# Designing a minibinder against citrate lyase holo-[acyl-carrier protein] synthase

The target was this synthase from a Myxococcales bacterium, possibly one domain of it: MSAVKDMHLLARVLAARERRAALRLAACAAFGDAFAIGELGLNVPGWPKLGRTWFVPFVRGLRALAPEIELRALIADDAGYWALLRGPGSPRAHKHRCCVIEEAAPWGRLLDFDWYAGGRKIDREQLGLEARRCWVCGGDPQDCLFELRHDLEQSRARARQLARSSRRSS

The starting design was a 77-residue minibinder: MRLVDKADKLLEDYSPEDRAVVRAFARVVERLIDEEERRRLKRIAKEFEHDLDAIVPLLSIPLSDVLKALEEIIDRN

The two are predicted to dock like this:
């Protein structure tokens, strides 16, 4: 019963991600010569991936973007909140700027900005930047994964704590 | 089908509070949709029509207009 429900949820998340990839590829094909194409999603472990807890950091991530960036798609689906972005100028410059956004505060670790050059994702290594750290312990995420240091509930609990820290006092 | 109705289908298993946030999101998206961009979204969505269980609009809107509306959702919910 639980395993079947988990497989059903996973299939829905994967389908959502395939739909996002199709939208991104279409945008790259249509506009990629004149514009940088990017996206914002969230690193939300487990389910559900929508609701107020995740909406707040998503909106704050959008707020941090440069004013010349345009929104091409705005989605809520089984994989969470997502935006397709278009910006003038260099995709590498946009990626670097977004990495700074991700690192400006601890809750920025929930943000997953990507930018594309020639349809290919620009990663942090290409910009000479360090890989991101595990948000549970601050260690190497690959070590945490291979050693099973943190289960899904621990990861989600920490992510929720980070998301709540994205709320500024009114 | 309205985007708000699609949100209800997406969120059957969500709490009333979380459904309210996503419903408000869907209303913002409906308000922001350019008719020309909706036509483009329909063409793309046809390729995935049997998997369409999400709010999927293509937009051409200044980010500042979107942000004000999204932040109002946070303030109200």
């Amino acid at each position: 019963m639980s395993a079947v429900k988990d497989m059903h949820l996973l299939a829905r998340v994967l389908a959502a991600r395939e739909r996002r990839a199709a939208l991104r590829l279409a945008a790259c094909a249509a506009f990629g010569d004149a514009f940088a194409i990017g996206e914002l999603g969230l690193n939300v472990p487990g389910w559900p991936k929508l609701g107020r807890t995740w909406f707040v950091p998503f909106v704050r991530g959008l707020r941090a973007l440069a004013p010349e960036i345009e929104l091409r798609a705005l989605i809520a689906d089984d994989a969470g909140y997502w935006a397709l972005l278009r910006g003038p100028g260099s995709p590498r410059a946009h990626k670097h700027r977004c990495c700074v956004i991700e690192e400006a505060a601890p809750w920025g670790r929930l943000l997953d900005f990507d930018w594309y050059a020639g349809g290919r994702k620009i990663d942090r290594e290409q910009l000479g930047l360090e890989a991101r750290r595990c948000w549970v312990c601050g260690g190497d995420p690959q070590d945490c994964l291979f050693e099973l240091r943190h289960d899904l509930e621990q990861s989600r609990a920490r992510a929720r704590q980070l998301a709540r820290s994205s709320r500024r006092s009114s | 089908m309205r985007l708000v109705d699609k949100a209800d289908k997406l969120l059957e298993d969500y709490s009333p509070e979380d459904r309210a946030v996503v419903r408000a999101f869907a209303r913002v998206v409906e308000r922001l949709i350019d008719e020309e961009e909706r036509r483009r979204l329909k063409r793309i969505a046809k390729e995935f029509e049997h998997d369409l269980d999400a709010i999927v609009p293509l937009l051409s809107i200044p980010l500042s207009d979107v942000l004000k509306a999204l932040e109002e959702i946070i303030d109200r919910n």

The site included a helical stretch of the target from R12 to F31, a loop at P48–G51, a helix from R52 to R63 and a strand from E70 to A76. Every structure and binding outcome described here was computed rather than measured. The starting design could not be placed on the target with confidence. Each round mutated the best design so far and was compared with it.

## Round 1: F25Y and L70Q

F25Y with L70Q was predicted to impair binding. The first added a hydroxyl to a ring in binder helix 2, and the second made a hydrophobic position in helix 5 polar. Neither version docked reliably, so contacts could not explain the result. The starting design stayed.

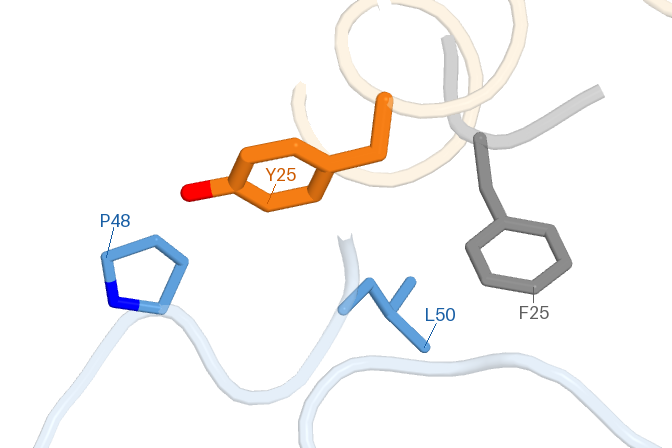
F25Y near target P48 and L50, with the old binder overlaid on the new pose, the old side chain gray, the new one orange and target residues blue. In every panel, a dashed line is a polar contact in that particular model; the text goes by what most predictions agree on, which may be fewer bonds.

## Round 2: D51K and L70I

The pair D51K and L70I was predicted to be damaging. It reversed a charge in a binder loop and moved the branch point of residue 70 closer to the backbone. Placement remained uncertain, and both mutations were dropped.

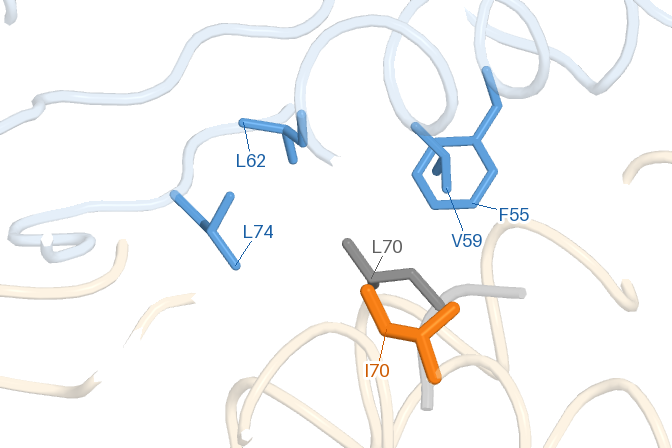
L70I with target F55, V59, L62 and L74.

## Round 3: F48Y and L70E

Combining F48Y with L70E was also predicted to impair binding. Binder helix 4 gained a hydroxyl and helix 5 a negative charge, but there was still no dependable interface to interpret. Neither was kept.

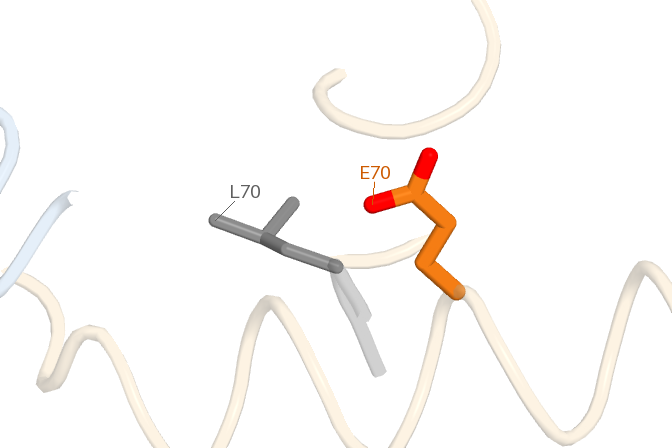
L70E, with the old binder overlaid on the new pose and no target residue close enough to draw.

## Round 4: L58M and L70P

L58M and L70P together were predicted to be damaging. Methionine made a side chain on the binder's strand more flexible, while proline, which lacks a backbone NH, may have disturbed helix 5. With docking still unresolved, that remained a guess, and the starting design stayed.

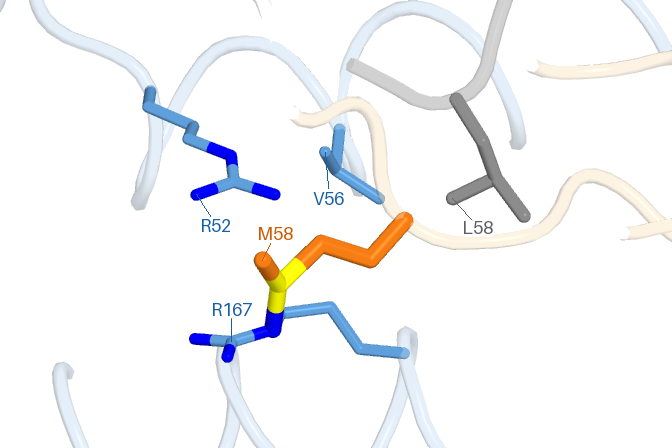
L58M with target R52, V56 and R167, the old binder overlaid on the new pose.

## Round 5: V29A and L59I

V29A with L59I was predicted to be advantageous, and a credible pose emerged. Binder I59, just past the strand, rested against target L71 and formed a backbone hydrogen bond with target R72. Isoleucine favors extended backbones, which may have helped it align with the target's strand. Binder A29, in helix 2, made no consistent target contact, though it could have altered the binder's own packing. Credit could not be divided, and both mutations were carried forward.

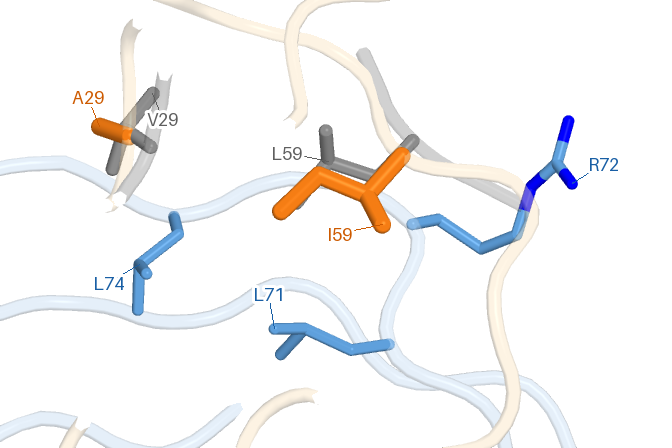
L59I and V29A with target L71, R72 and L74.

## Round 6: V22L and I55L

V22L plus I55L was predicted to impair binding severely. Binder V22, in helix 2, had lain against target L50, and I55, on the binder's strand, had grazed target L74 through D77. With leucines there, the binder could no longer be placed reliably. Both replacements preserved hydrophobicity, so shape may have been the problem. The round 5 design remained the best design so far.

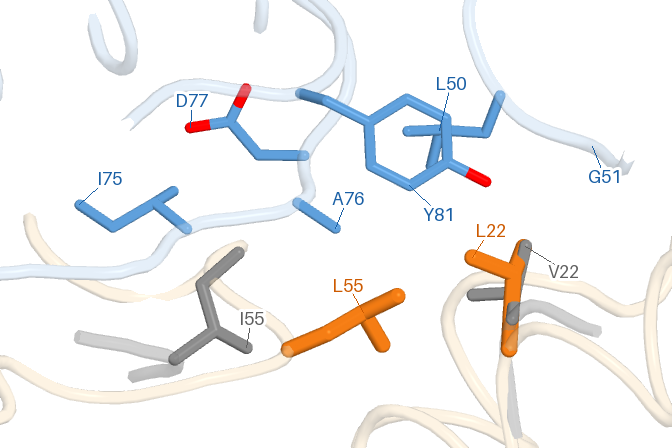
V22L and I55L with target L50, G51, I75, A76, D77 and Y81.

## Round 7: L70I and I74L

The swaps L70I and I74L were predicted to be highly damaging. In binder helix 5, L70 had contacted target F55, V59 and L74. Binder I74 had covered target F55, V56 and V59 while its backbone hydrogen-bonded to target R52. Changing only the branching of these side chains left the pose uncertain, suggesting a closely fitted hydrophobic surface. Both were discarded.

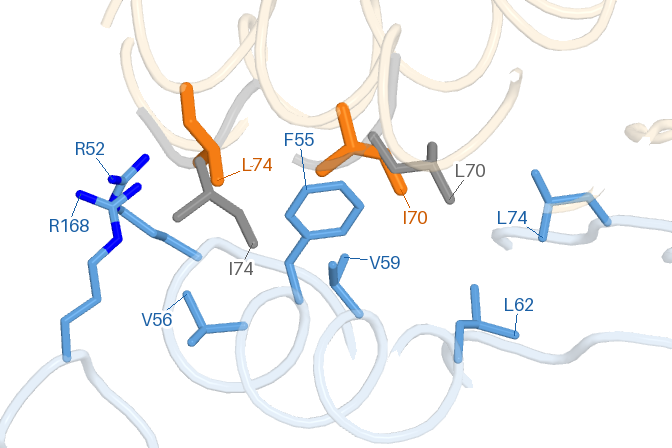
I74L and L70I with target R52, F55, V56, V59, L62 and L74.

## Round 8: Y14N and L58P

Binding was predicted to be impaired by Y14N with L58P. The binder's loop residue Y14 had leaned on target P48 and L50 and hydrogen-bonded to the backbone of target K49 and L50. The shorter asparagine only brushed P48. Binder P58 sat more firmly against target R72 than leucine had, but proline suits strands poorly.

The pose shifted. Binder L11 gained packing with target L50, and binder A29 and L32 with target L74. However, binder E37 lost its salt bridge to target R72, and binder I44 and V56 left target A26 and I75, respectively. Neither mutation was retained.

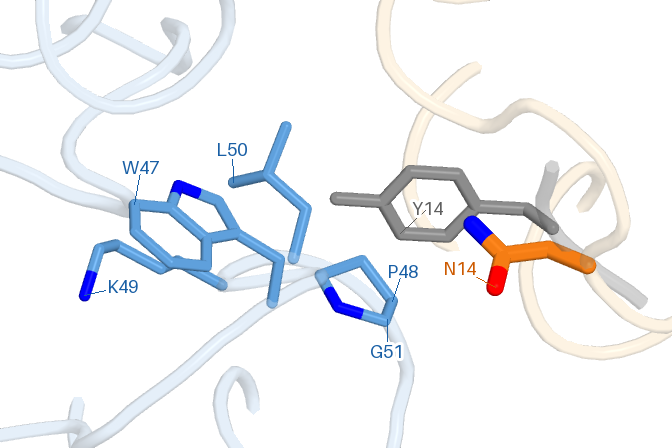
Y14N with target W47, P48, K49, L50 and G51.

## Round 9: D13L and L63W

D13L together with L63W was predicted to be damaging. Binder loop residue 13 traded a glancing contact with target K5 for packing against target W47, and binder E37 reached target F31. In binder helix 5, L63 had nestled among target L62, L65 and L71, whereas tryptophan lost L65. Its broad ring may have fitted this cluster poorly, though the loss of the aspartate could also have mattered. The pair was dropped.

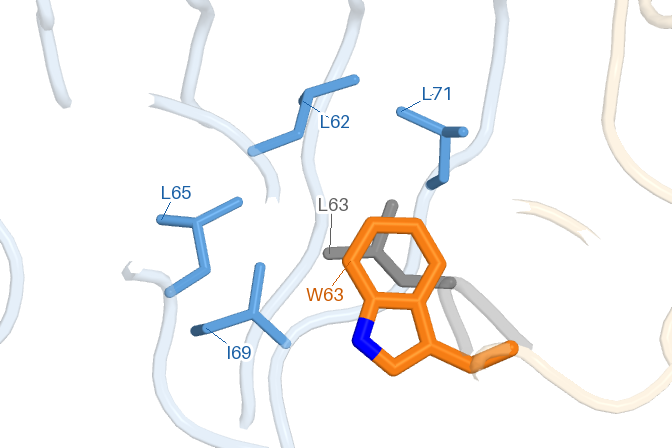
L63W with target L62, L65, I69 and L71.

## Round 10: E71R and I73G

E71R and I73G were predicted to impair binding sharply. In binder helix 5, E71 had formed a salt bridge with target R63, and I73 had touched target F55. Arginine brought a positive charge toward a positive partner, while glycine removed a hydrophobic side chain and probably loosened the helix. Either could explain why docking became unreliable, and neither was kept.

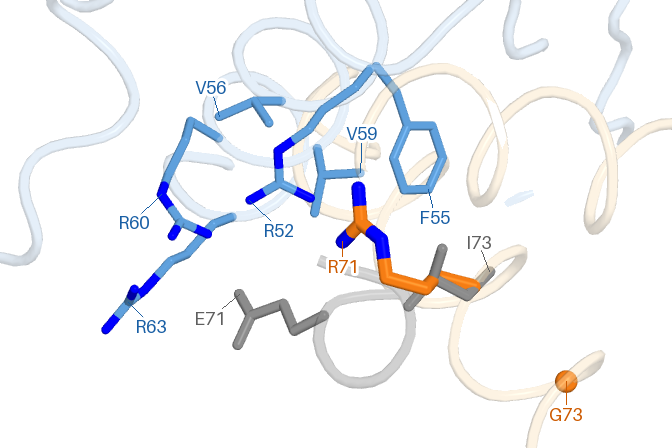
E71R and I73G with target R52, F55, V56, V59, R60 and R63.

## Round 11: F25Y and N77H

F25Y with N77H was predicted to improve binding. Binder F25 had sat among target F55, L74, I75, A76 and Y81. Tyrosine preserved those contacts, reached target F58 and added a hydrogen bond to the backbone of target I75, presumably through its hydroxyl. At the binder's C-terminus, H77 kept the backbone hydrogen bond that asparagine had made to target R52. Elsewhere, binder E71 gained contact with target V59, and binder L63 lost target L62.

The new bond made tyrosine the more plausible contributor, although it was not tested alone. In round 1 it had come with L70Q, in a binder without a settled pose. Both F25Y and N77H joined the best design so far.

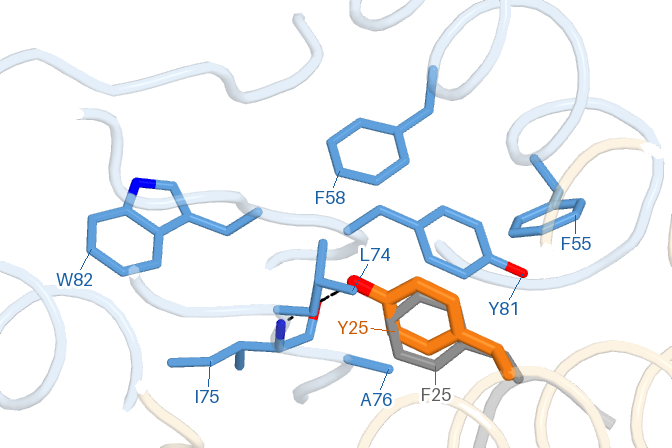
F25Y with target F55, F58, L74, I75, A76, Y81 and W82.

## Round 12: L11F and L58R

The combination of L11F and L58R was predicted to be damaging. In binder helix 1, phenylalanine pressed against target L50 and D77, where leucine had only skimmed L50. Yet binder L10 lost target L50 and D78, and binder Y14 lost its hydrogen bond to the backbone of target K49, so the ring may have displaced its neighbors. Binder R58 lost leucine's light touch on target A73 and merely grazed target R72, a like charge. Both were set aside.

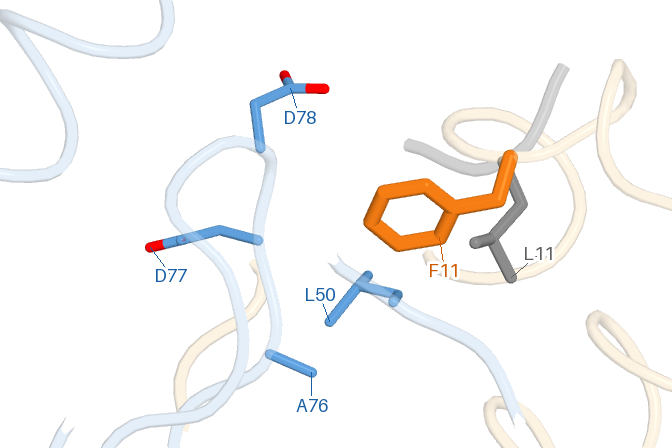
L11F with target L50, A76, D77 and D78.

## Round 13: P57A

P57A alone was predicted to improve binding greatly. The proline, in the binder's strand, had made only faint contact with target R72 and A73. Alanine formed a backbone-to-backbone hydrogen bond with target L74. Restoring the NH that proline lacks probably let the two strands pair more fully.

Salt bridges also appeared from binder D51 to target R19 and from binder D53 to target R12 and R19. These gains evidently outweighed lost packing between binder L10, V22 and Y25 and target D78, L50 and F58, respectively. P57A was carried forward.

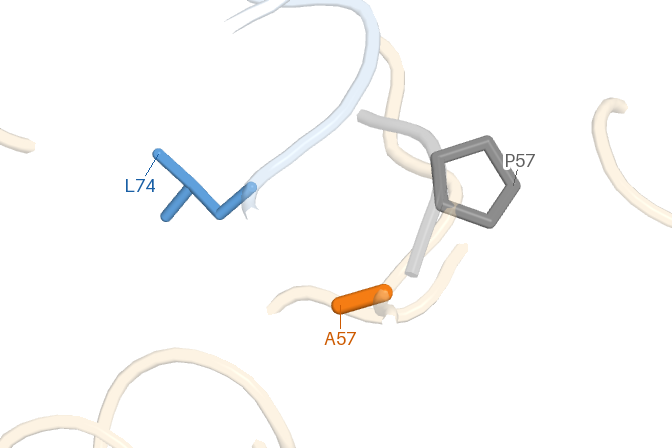
P57A with target L74, the old binder overlaid on the new pose.

## Round 14: V21L and I44Y

V21L with I44Y was predicted to be tolerated, leaving binding about the same. Binder L21, in helix 2, touched target R52 and F55 as valine had. In binder helix 4, Y44 kept target A26 and exchanged target L23 for A22. Binder Y25 lost packing with target I75, and salt bridges from binder D53 and E71 to target R19 and R60, respectively, disappeared. The contacts did not explain why this cost so little. The round 13 design stayed.

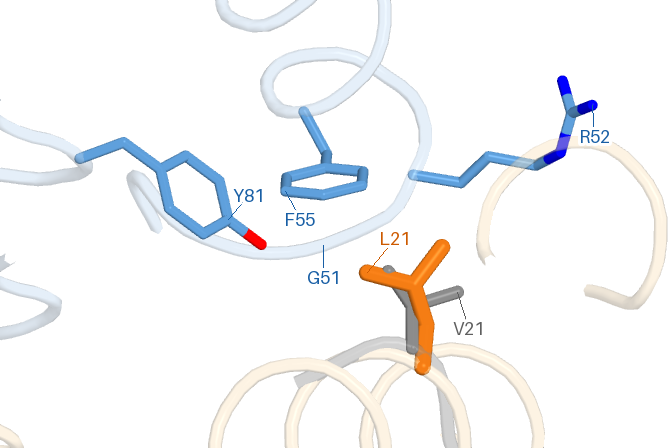
V21L with target G51, R52, F55 and Y81.

## Round 15: L63M

On its own, L63M was predicted to impair binding. Binder L63 had by now settled against target L62, L65, I69 and L71, with a backbone hydrogen bond to I69. Methionine kept only the packing with I69 and L71, and binder I61 lost its backbone bond to target L71. Leucine's compact, branched shape seemed to anchor this end of the pairing better than a flexible chain, and it was retained.

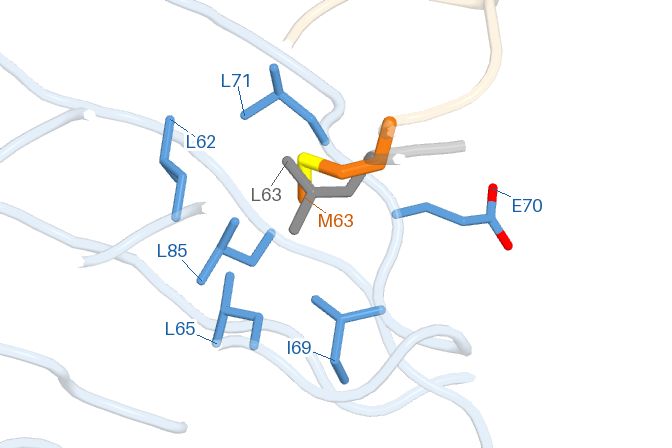
L63M with target L62, L65, I69, E70, L71 and L85.

## Round 16: F48A and S60G

F48A paired with S60G was predicted to be damaging. Binder F48, in helix 4, had covered target R19 and L23, but alanine reached only L23. Binder loop residue 60 went from brushing target E70, L71 and R72 to brushing R72 alone. The bridge from binder D53 to target R19 broke, and binder L58 and I59 lost target L23 and A73, respectively, although binder E71 gained target V59. The ring may have steadied R19, or glycine may have slackened the loop. Neither mutation was kept.

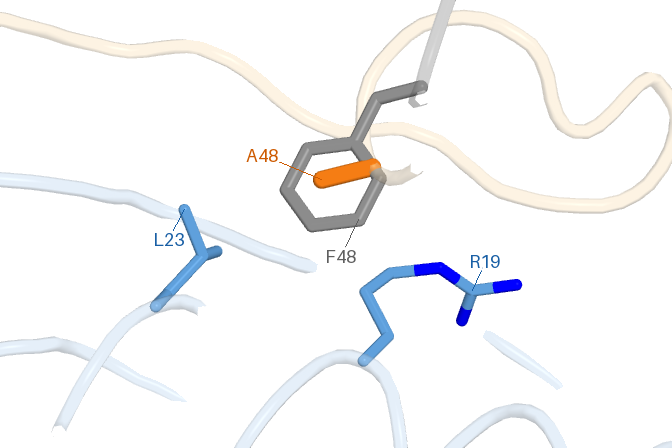
F48A with target R19 and L23.

## Round 17: L67R

The single mutation L67R was predicted to be severely damaging. Binder L67, in helix 5, had lain against target L62 and R63, and arginine kept only R63. This probably replaced useful hydrophobic contact with repulsion between positive charges. Farther away, binder I74 lost its backbone bond to target R52, and binder D53 lost its bridge to target R19 along with an unfavorable approach to target D78. Leucine stayed.

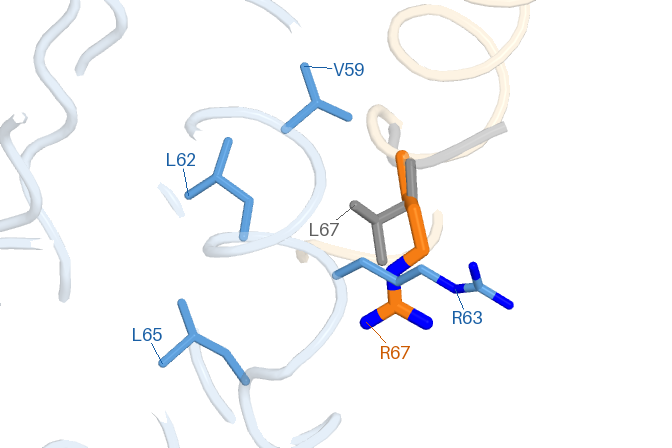
L67R with target V59, L62, R63 and L65.

## Round 18: F48A and I55L

F48A with I55L was predicted to impair binding strongly. Binder A48 held neither of phenylalanine's partners, target R19 and L23. Binder L55 still touched target A76 but lacked isoleucine's backbone hydrogen bond to it. The salt bridges from binder D51 and D53 to target R19, and from D53 to target R12, vanished. New packing of binder L10, Y25 and L52 with target D78, F58 and L23, respectively, did not compensate.

Together with rounds 6 and 16, this hinted that isoleucine supported the strand better than leucine, though I55L was never isolated. Both mutations were dropped.

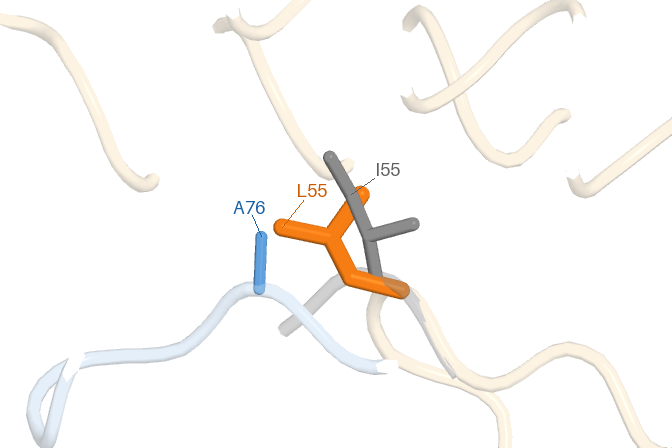
I55L with target A76.

## The resulting design

The overall best was the round 13 design, carrying F25Y, V29A, P57A, L59I and N77H. It had a confidently modelled interface and was predicted to bind far better than the start.

Its sequence: MRLVDKADKLLEDYSPEDRAVVRAYARVAERLIDEEERRRLKRIAKEFEHDLDAIVALISIPLSDVLKALEEIIDRH

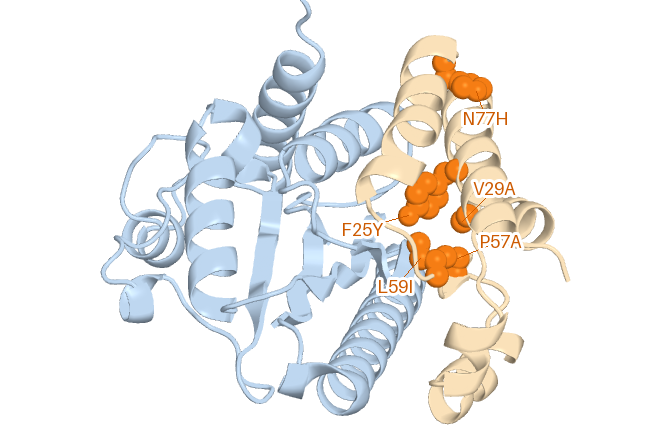
The whole final complex, with the target pale blue, the binder pale orange and side chains that differ from the start as orange spheres.

## What this target wants from a binder

The predictions favored backbone pairing along the target's strand, with binder I55, A57, I59, I61 and L63 bonding to target A76, L74, R72, L71 and I69, respectively. The clearest gain came from alanine in place of proline at binder position 57. Isoleucine appeared to suit positions 55 and 59.

Beside that strand, the predictions favored closely fitted hydrophobic side chains. Binder L63 and L67 covered the region around target L62, while binder L70, I73 and I74 gathered around target F55. Tyrosines at binder positions 14 and 25 combined packing with hydrogen bonds to the target's backbone, and binder F48 covered target R19 and L23. Acidic side chains suited the surrounding arginines: binder D51 faced target R19, D53 faced R12 and R19, E37 faced R72, and E71 faced R60 and R63.

The predictions argued against proline in the binder's strand, positive charge near target R63, and trimming the aromatic side chains, although several of those changes were tested only in pairs. They also counseled caution with conservative swaps, since even replacing binder L63 with methionine was predicted to weaken binding.